Mutating a nanobody against the tail terminator protein

The target is the tail terminator, possibly just one domain of it: MARPRLELQKILKDIVPNVYFQPPNNLQMAYPCIIYARDNMDVSYADNGPYRHAIRYEVTVIDQNPDSALVDQVALLPLASHNRFFTADNLNHDVFTLYF

The starting design is a nanobody (VHH): QVQLVESGGGSVQAGGSLRLSCAASGSISSIYIVGWFRQAPGKEREGVAALIIRFGLAYYADSVKGRFTVSLDNAKNTVYLQMNSLKPEDTALYYCAADLQGQRSTSSLSGLDYWGQGTQVTVSA

The predicted pose of the binder on its target:
Amino acid sequence: MARPRLELQKILKDIVPNVYFQPPNNLQMAYPCIIYARDNMDVSYADNGPYRHAIRYEVTVIDQNPDSALVDQVALLPLASHNRFFTADNLNHDVFTLYF
Amino acid sequence: QVQLVESGGGSVQAGGSLRLSCAASGSISSIYIVGWFRQAPGKEREGVAALIIRFGLAYYADSVKGRFTVSLDNAKNTVYLQMNSLKPEDTALYYCAADLQGQRSTSSLSGLDYWGQGTQVTVSA
Repeated sequence: MARPRLELQKILKDIVPNVYFQPPNNLQMAYPCIIYARDNMDVSYADNGPYRHAIRYEVTVIDQNPDSALVDQVALLPLASHNRFFTADNLNHDVFTLYF
Repeated sequence: QVQLVESGGGSVQAGGSLRLSCAASGSISSIYIVGWFRQAPGKEREGVAALIIRFGLAYYADSVKGRFTVSLDNAKNTVYLQMNSLKPEDTALYYCAADLQGQRSTSSLSGLDYWGQGTQVTVSA
């Protein structure tokens, strides 16, 4: 059974204060932060046993600090997997897929 | 697979504007990030701007902040780079590049998988 998005919001806010769900492109964000969105490649089916009707999210940790532990904390969330890393605008981006 | 084609380059006087286009074959929804890069003669290629397609989140090099704007037209599968207040030092061959959704990657901007052939921008004093 897919869990409410606001439960995920709370879990992510326990990791970092700045958490944005599908932010508009002109939002002035504060860093470090987590941004997340429902993934267009969502495969939350009842017959996919390991996921149990979970919704797939793309979760990105954005942090100026190269020594940040936020990435490890997101990586430890159940059903999270790291997809990619890159830097842009002096910000480190770590992108995860998360089923919730 | 995606193909990228740049257009919109040309010559302009300092202070002028140009809009570059990066047209993608296939669906833009399969693209995770589009980056704009430039290379002047005798210089290393440098990142200029980037757009994370899903969030519309844009990033800019310090040298172009406030002058360049990246945007997306989903209906045309096209990313634009609006270049205002152009300076002679903006003269370069401009490329767009992209990575697709879904595959794991550990690479920086130099690790983008798909590159266009470039479009020349020349800014005269």

Every structure and binding outcome here is a computational prediction, and none is measured. Residues are numbered sequentially along each chain, without an antibody numbering scheme.

The nanobody lies across the target's strands and neighboring loops. Its Y32, I33 and I52 gather around target F86, with Y32 also reaching target E58 and R84. In CDR2, R54 forms salt bridges with target D39 and E58, packs against target A37 and hydrogen bonds to the backbone of target R38. Binder F55 rests on target Q22, P23, I35, Y36 and A37, and binder L57 on target M29. Binder Y59 lies against target A88, D89 and H93, hydrogen bonding to the histidine. Two framework residues, K65 and D62, sit near target D89, the first forming a salt bridge and the second presenting a like charge.

CDR3 follows target residues H82 to R84, holding them through backbone hydrogen bonds and a salt bridge from binder D99 to target R84. Each mutant is made from, and compared with, the best design so far, called the parent sequence.

Mutant 1. With A50L, the binder is predicted to outperform the parent sequence. The CDR2 alanine has no consistent contact with the target, whereas leucine just reaches target A88. The larger hydrophobic side chain may fill spare room at the edge of the interface, though so light a contact is only a partial explanation. Binder R54 stops packing against target E58. The mutation is carried forward.

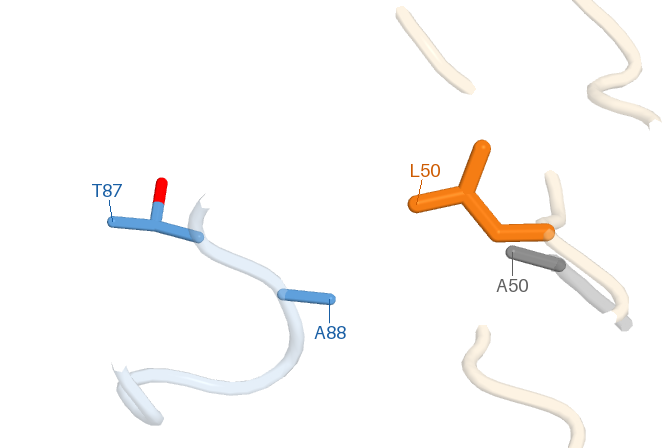
A50L near target T87 and A88, with the old side chain gray, the new one orange and target residues blue. These views use one predicted model apiece and draw its polar contacts as dashes; a bond that most other predictions lack is treated as absent in the text.

Mutant 2. With S30R and L57I together, predicted binding goes up. Position 30, in CDR1, stays clear of the target as either serine or arginine. At position 57, isoleucine takes over leucine's hydrophobic contact with target M29, and binder R54 regains its packing on target E58. The differently branched side chain may fit the methionine better, but neither mutation can be credited separately. Both are kept.

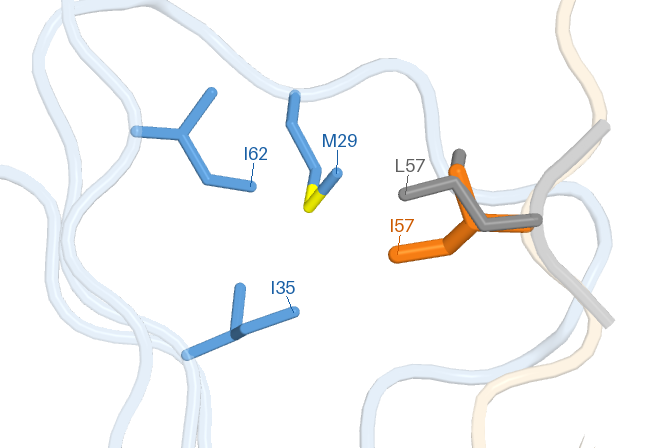
L57I with target M29, I35 and I62.

Mutant 3. Once I52L is in place, the modelled binder holds the target more loosely. Both isomers pack against target F86, while binder R54 again loses its packing on target E58. Since the mutation changes shape without changing size, the site may prefer a side chain that branches close to the backbone, as isoleucine does. The parent sequence stands.

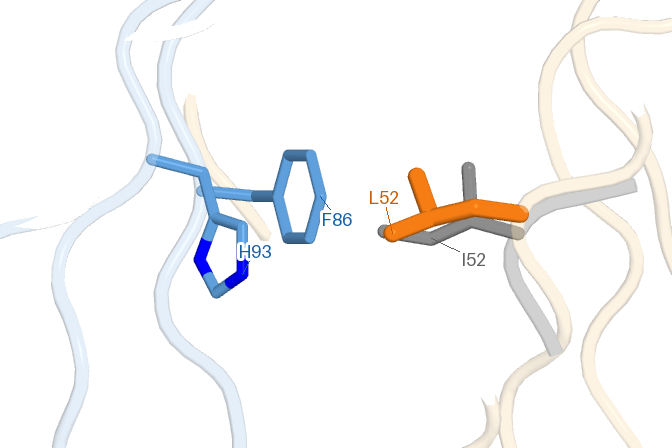
I52L beside target F86 and H93.

Mutant 4. The T106S mutant, set against the parent sequence, is predicted to be an equivalent binder. This CDR3 threonine only grazes target R84 and F85, and serine makes no lasting contact, so the methyl group seems to contribute little. Binder R54's packing on target E58 disappears here too. Having now been lost with better, worse and unchanged outcomes, that contact is a poor guide. The mutation is not kept.

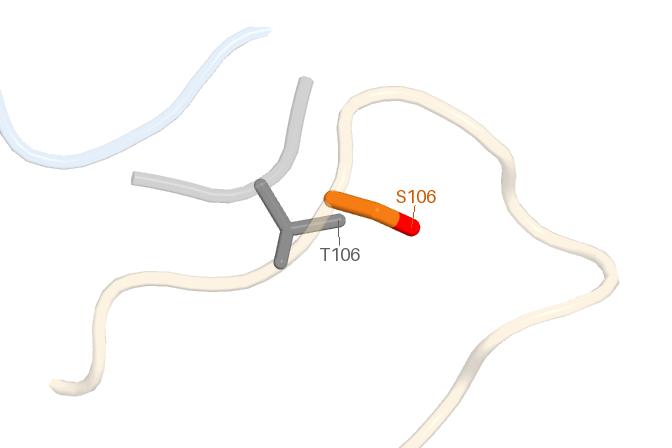
T106S, with no target residue near enough to be drawn.

Mutant 5. Carrying I33A and Q101P, the binder is predicted to fall far below the parent sequence. Before the change, binder I33 packs against target F86, and binder Q101, in CDR3, brushes target D39, M41 and R84. The mutant cannot be placed reliably on the target. Alanine removes hydrophobic bulk and proline restricts the backbone, so either could be responsible. The pair is dropped.

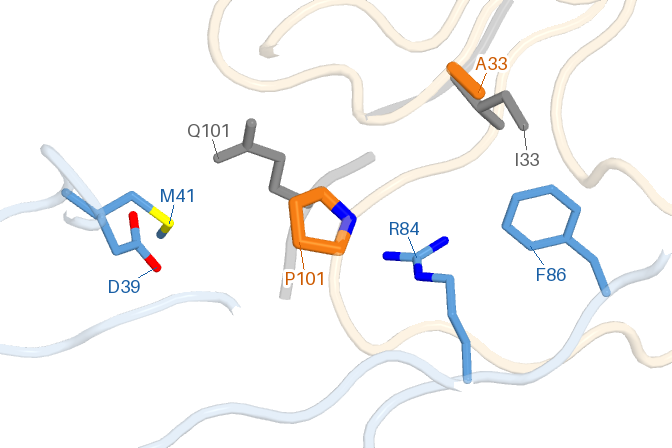
Q101P and I33A laid onto the earlier design's pose, with target D39, M41, R84 and F86.

Mutant 6. With I33A alone, predicted binding stays about level. Alanine no longer reaches target F86, but the binder's other hydrophobic contacts with that ring apparently suffice. This points to Q101P, alone or in combination, as the trouble in mutant 5. The parent sequence keeps I33.

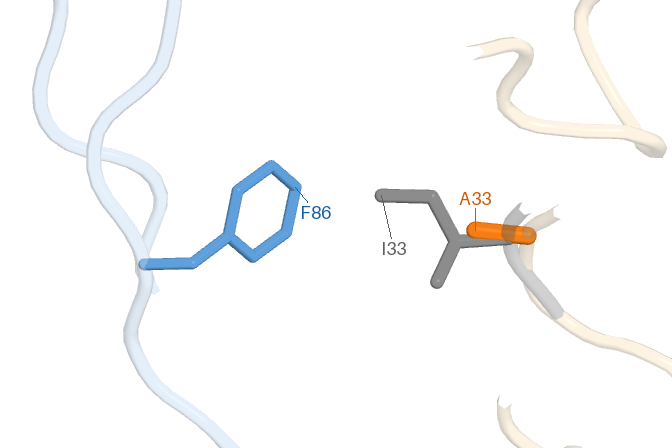
I33A next to target F86.

Mutant 7. Once Q101P and T106S are combined, the binder is expected to bind far more loosely. Both original residues touch the target only lightly, Q101 at target D39, M41 and R84, and T106 at target R84 and F85. Yet the mutant has no dependable binding pose. Because T106S alone makes little difference, the proline is again the likelier cause. Neither mutation is kept.

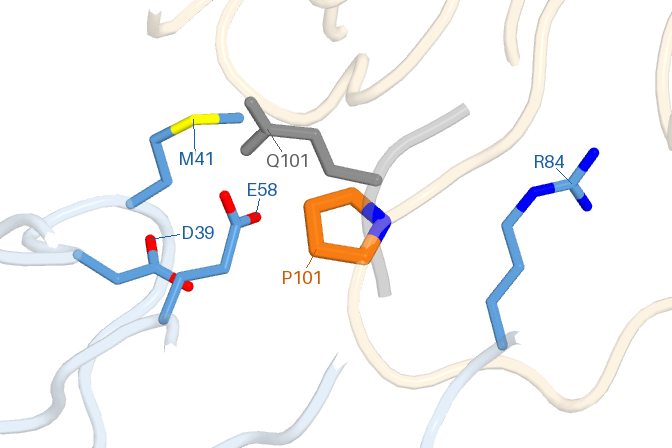
Q101P with target D39, M41, E58 and R84.

Mutant 8. The I53V mutant is predicted to be a much weaker binder than the parent sequence. Neither residue at this CDR2 position makes steady contact with the target. Elsewhere, binder Y32 gains packing on target V95 and binder R54 loses it on target E58, which does not explain so large a drop. One possibility is that isoleucine's extra carbon supports the loop from within, positioning the neighboring I52 and R54. I53 stays.

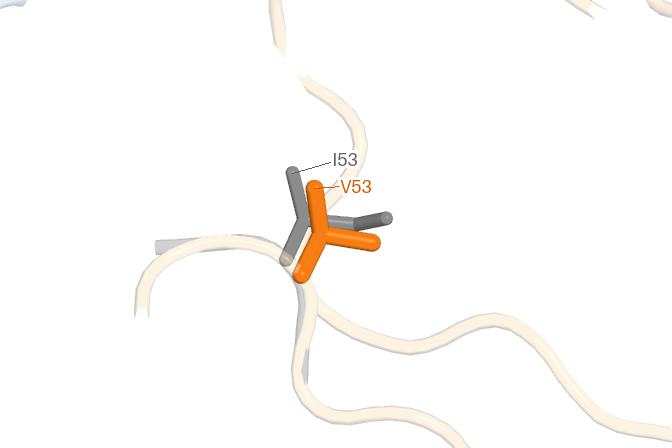
I53V, with no target residue close enough to appear.

Mutant 9. Given I53V and Q101P together, the binder is predicted to underperform the parent sequence by a wide margin. Binder I53 has no regular target contact to lose and Q101 has only glancing ones, but no trustworthy pose emerges. Since I53V is already very costly alone, this pair says little more about the proline. Both are discarded.

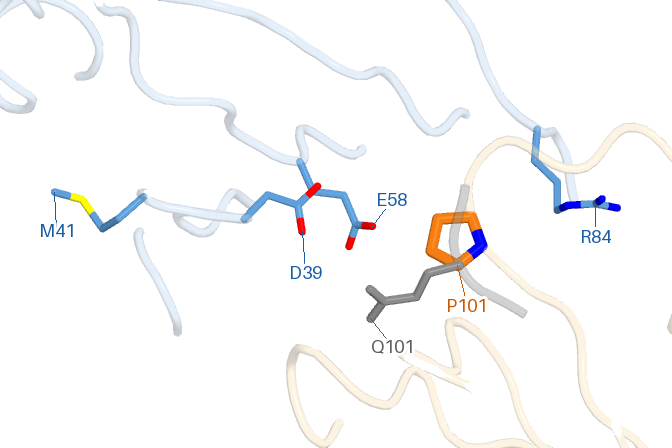
Q101P in this double mutant, near target D39, M41, E58 and R84.

Mutant 10. With R30Y and Y32L, predicted binding goes down. Position 30 still makes no consistent target contact. At position 32, tyrosine packs against target E58, R84 and F86, whereas leucine only skims target E58, R84 and V95. In CDR3, D99 gains packing on target R84, but L100 loses its backbone hydrogen bond to it. A broad aromatic ring probably covers this patch better than leucine, although R30Y may share the blame. The parent sequence is unchanged.

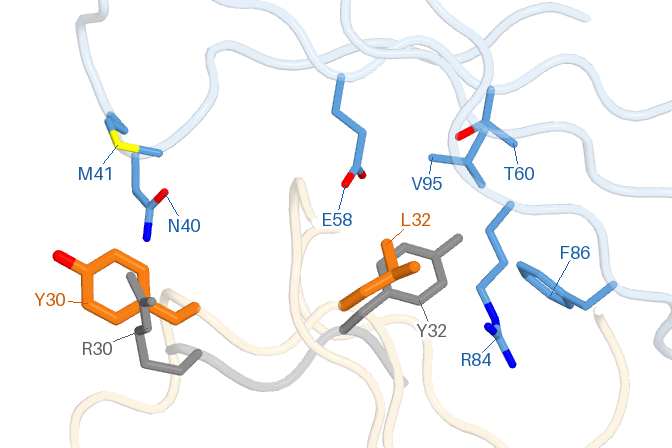
Y32L and R30Y, with target N40, M41, E58, T60, R84, F86 and V95.

Mutant 11. Once R54K and Q103Y are introduced, the modelled binder grips the target less tightly. Lysine keeps the packing on target A37 and the salt bridge to target D39, but loses arginine's salt bridge to target E58 and hydrogen bond to the target R38 backbone. Arginine's wide guanidinium group can serve several partners more readily than lysine's single amine. In CDR3, tyrosine still packs on target N83 but lacks glutamine's hydrogen bonds to target S81 and N83. Either loss could matter, and neither mutation is kept.

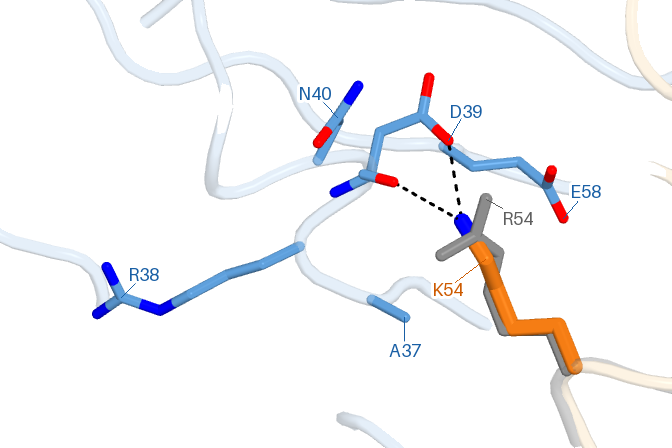
R54K with target A37, R38, D39, N40 and E58.

Mutant 12. The mutant with F55Y and S107N, set against the parent sequence, is a stronger predicted binder. Tyrosine preserves the ring's packing on target P23, I35, Y36 and A37 and adds a hydrogen bond to target E58. In CDR3, N107 touches target F85 more lightly than serine does. Binder S105 regains a backbone-to-backbone hydrogen bond with target N83, while binder R54 loses packing on target E58. The new hydroxyl is an attractive explanation, though this pair cannot establish it. Both mutations are carried forward.

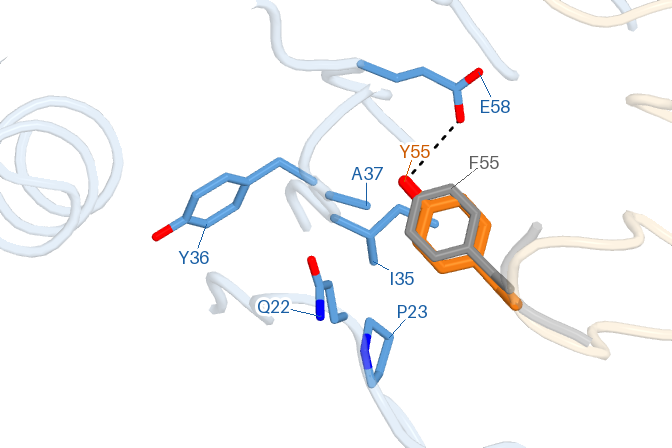
F55Y among target Q22, P23, I35, Y36, A37 and E58.

Mutant 13. With Y55F, the binder is predicted to underperform the parent sequence. This reversal leaves N107 in place and so isolates the hydroxyl. Phenylalanine covers the same target patch and also reaches target Q22, but cannot hydrogen bond to target E58. The site appears to favor a ring with a hydrogen-bond donor at its tip. Y55 is retained.

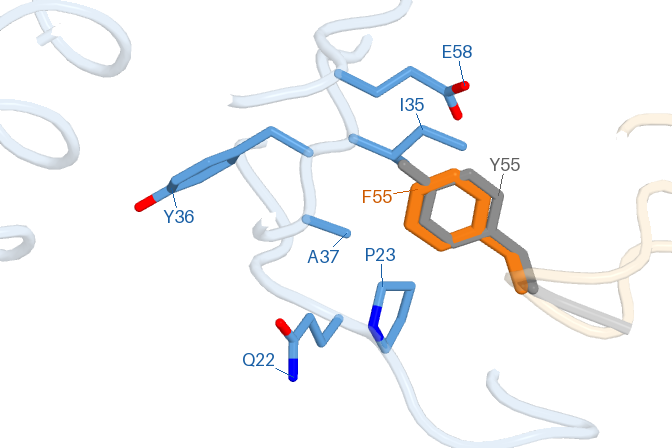
Y55F with target Q22, P23, I35, Y36, A37 and E58.

Mutant 14. With Q101P alone, predicted binding falls sharply. In the current parent sequence, Q101 has no steady target contact, and proline has none either. Nearby, binder Q103 loses its backbone hydrogen bond to target R84, while binder Y32 and R54 gain packing on target V95 and E58, respectively. Proline lacks an amide hydrogen and constrains the backbone, so it probably distorts CDR3. That would fit every mutant containing it. Q101 stays.

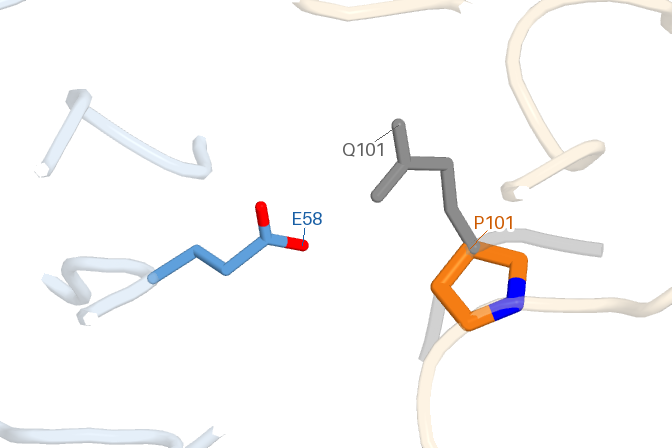
Q101P near target E58.

Mutant 15. Once Y55D is made, the binder is expected to bind much more loosely. Tyrosine's packing on target P23, I35, Y36 and A37 and its hydrogen bond to target E58 give way to a model with no reliable pose. Aspartate is probably too short and polar for this largely hydrophobic patch, and it would bring negative charge toward target E58. The mutation is dropped.

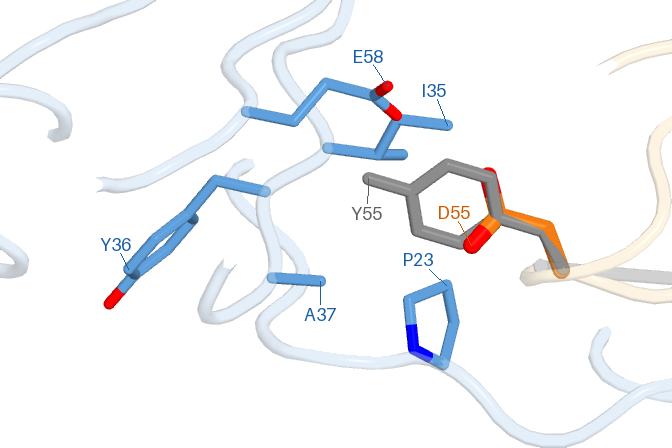
Y55D laid onto the earlier design's pose, with target P23, I35, Y36, A37 and E58.

Mutant 16. The mutant with G56K and Y59F is predicted to be a far weaker binder than the parent sequence. In CDR2, lysine packs against target N25, which glycine scarcely reaches. Phenylalanine keeps tyrosine's packing on target A88, D89 and H93 but loses the hydrogen bond to H93. The missing hydroxyl, the added positive charge close to binder R54, or both could be responsible. Neither mutation is kept.

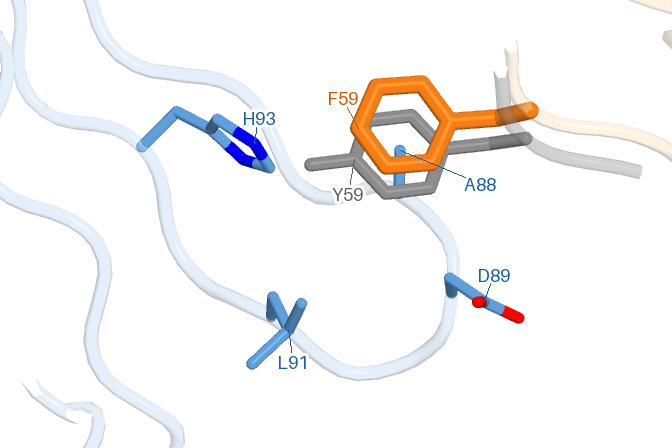
Y59F with target A88, D89, L91 and H93.

Mutant 17. With Y59P, the binder is predicted to perform far worse than the parent sequence. It no longer settles convincingly on the target. Proline can replace neither the ring's contact with target A88, D89 and H93 nor the hydrogen bond to H93, and it may also disrupt the binder strand leaving CDR2. Both replacements tried here lack the hydroxyl, but neither isolates its role. Y59 stays.

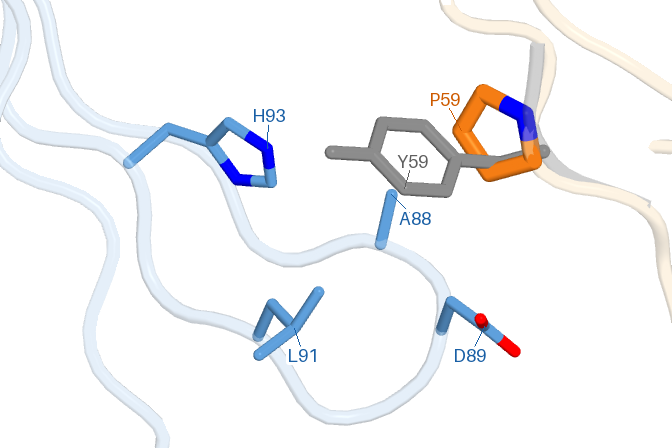
Y59P laid onto the earlier design's pose, with target A88, D89, L91 and H93.

Mutant 18. With G56E, predicted binding goes up. Where glycine makes only marginal contact with target N25, glutamate both packs against it and hydrogen bonds to it. Binder R54 also recovers its packing on target E58. A carboxylate can accept a hydrogen bond from the asparagine amide, which lysine's charged amine cannot, so the gain plausibly comes from that pairing. The position evidently has room for a side chain, and the mutation is carried forward.

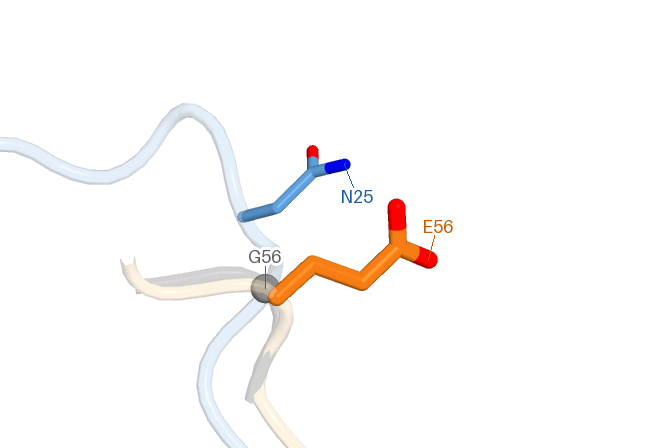
G56E beside target N25.

Mutant 19. Once S105G and L109I are in place, the modelled binder binds about as before. In CDR3, glycine only brushes target N83, without serine's backbone-to-backbone hydrogen bond, and isoleucine touches target F86 more lightly than leucine. The contacts do not explain why these losses cost so little. Neither mutation is kept.

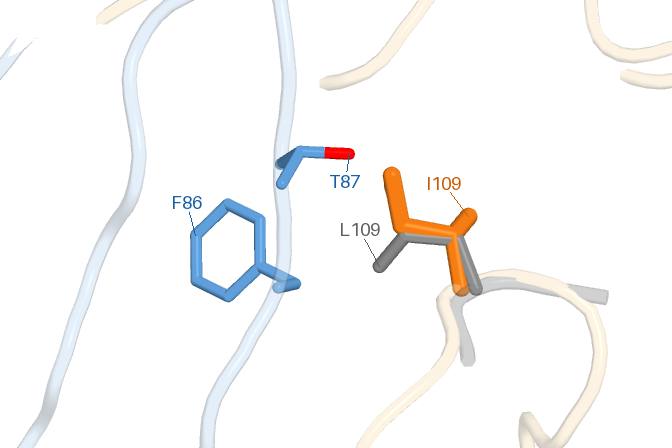
L109I near target F86 and T87.

The best design is mutant 18, which carries S30R, A50L, F55Y, G56E, L57I and S107N. It is predicted to bind far better than the starting design, with a confidently modelled interface.

Final sequence: QVQLVESGGGSVQAGGSLRLSCAASGSISRIYIVGWFRQAPGKEREGVALLIIRYEIAYYADSVKGRFTVSLDNAKNTVYLQMNSLKPEDTALYYCAADLQGQRSTNSLSGLDYWGQGTQVTVSA

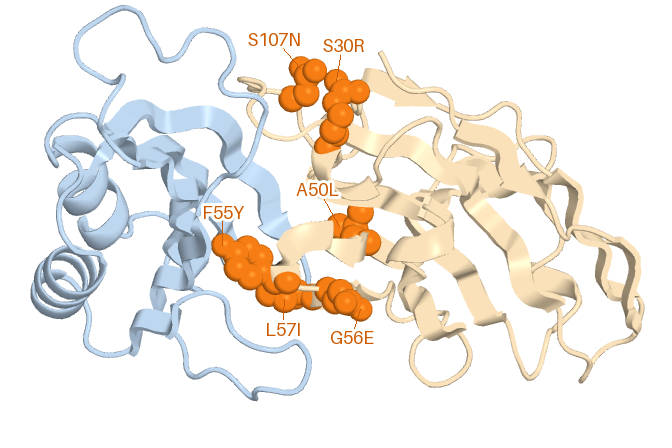
The final complex, with the target pale blue, the binder pale orange and side chains that differ from the start as orange spheres.

For this target, the predictions favor a CDR2 that combines aromatic packing with well-placed polar groups. Tyrosine at binder position 55 suits target P23, I35, Y36 and A37 better than phenylalanine and far better than aspartate. Its hydrogen bond to target E58 may be the reason it beats phenylalanine, although that bond is not a steady feature of the final model. Glutamate at 56 pairs with target N25, and leucine at 50 is preferred to alanine. Arginine at 54 bridges target D39 and E58, and tyrosine at 59 covers target A88, D89 and H93, though the evidence for R54 and the Y59 hydroxyl comes from double mutants.

Around target F86, the models favor isoleucine at binder position 52 and probably an aromatic ring at 32, while 33 tolerates alanine. Target R84 is held by binder D99 and by backbone hydrogen bonds from binder L100 and Q103. Positions 105, 106 and 109 accept the modest changes tried, and the separate value of R30, I57 and N107 remains unresolved.

The predictions argue most strongly against aspartate at binder position 55, proline at 59 or 101, valine at 53, and the combination of lysine at 56 with phenylalanine at 59. Positions 53 and 101 have little or no contact with the target, which suggests that residues shaping the loops need as much care as those on the binding surface.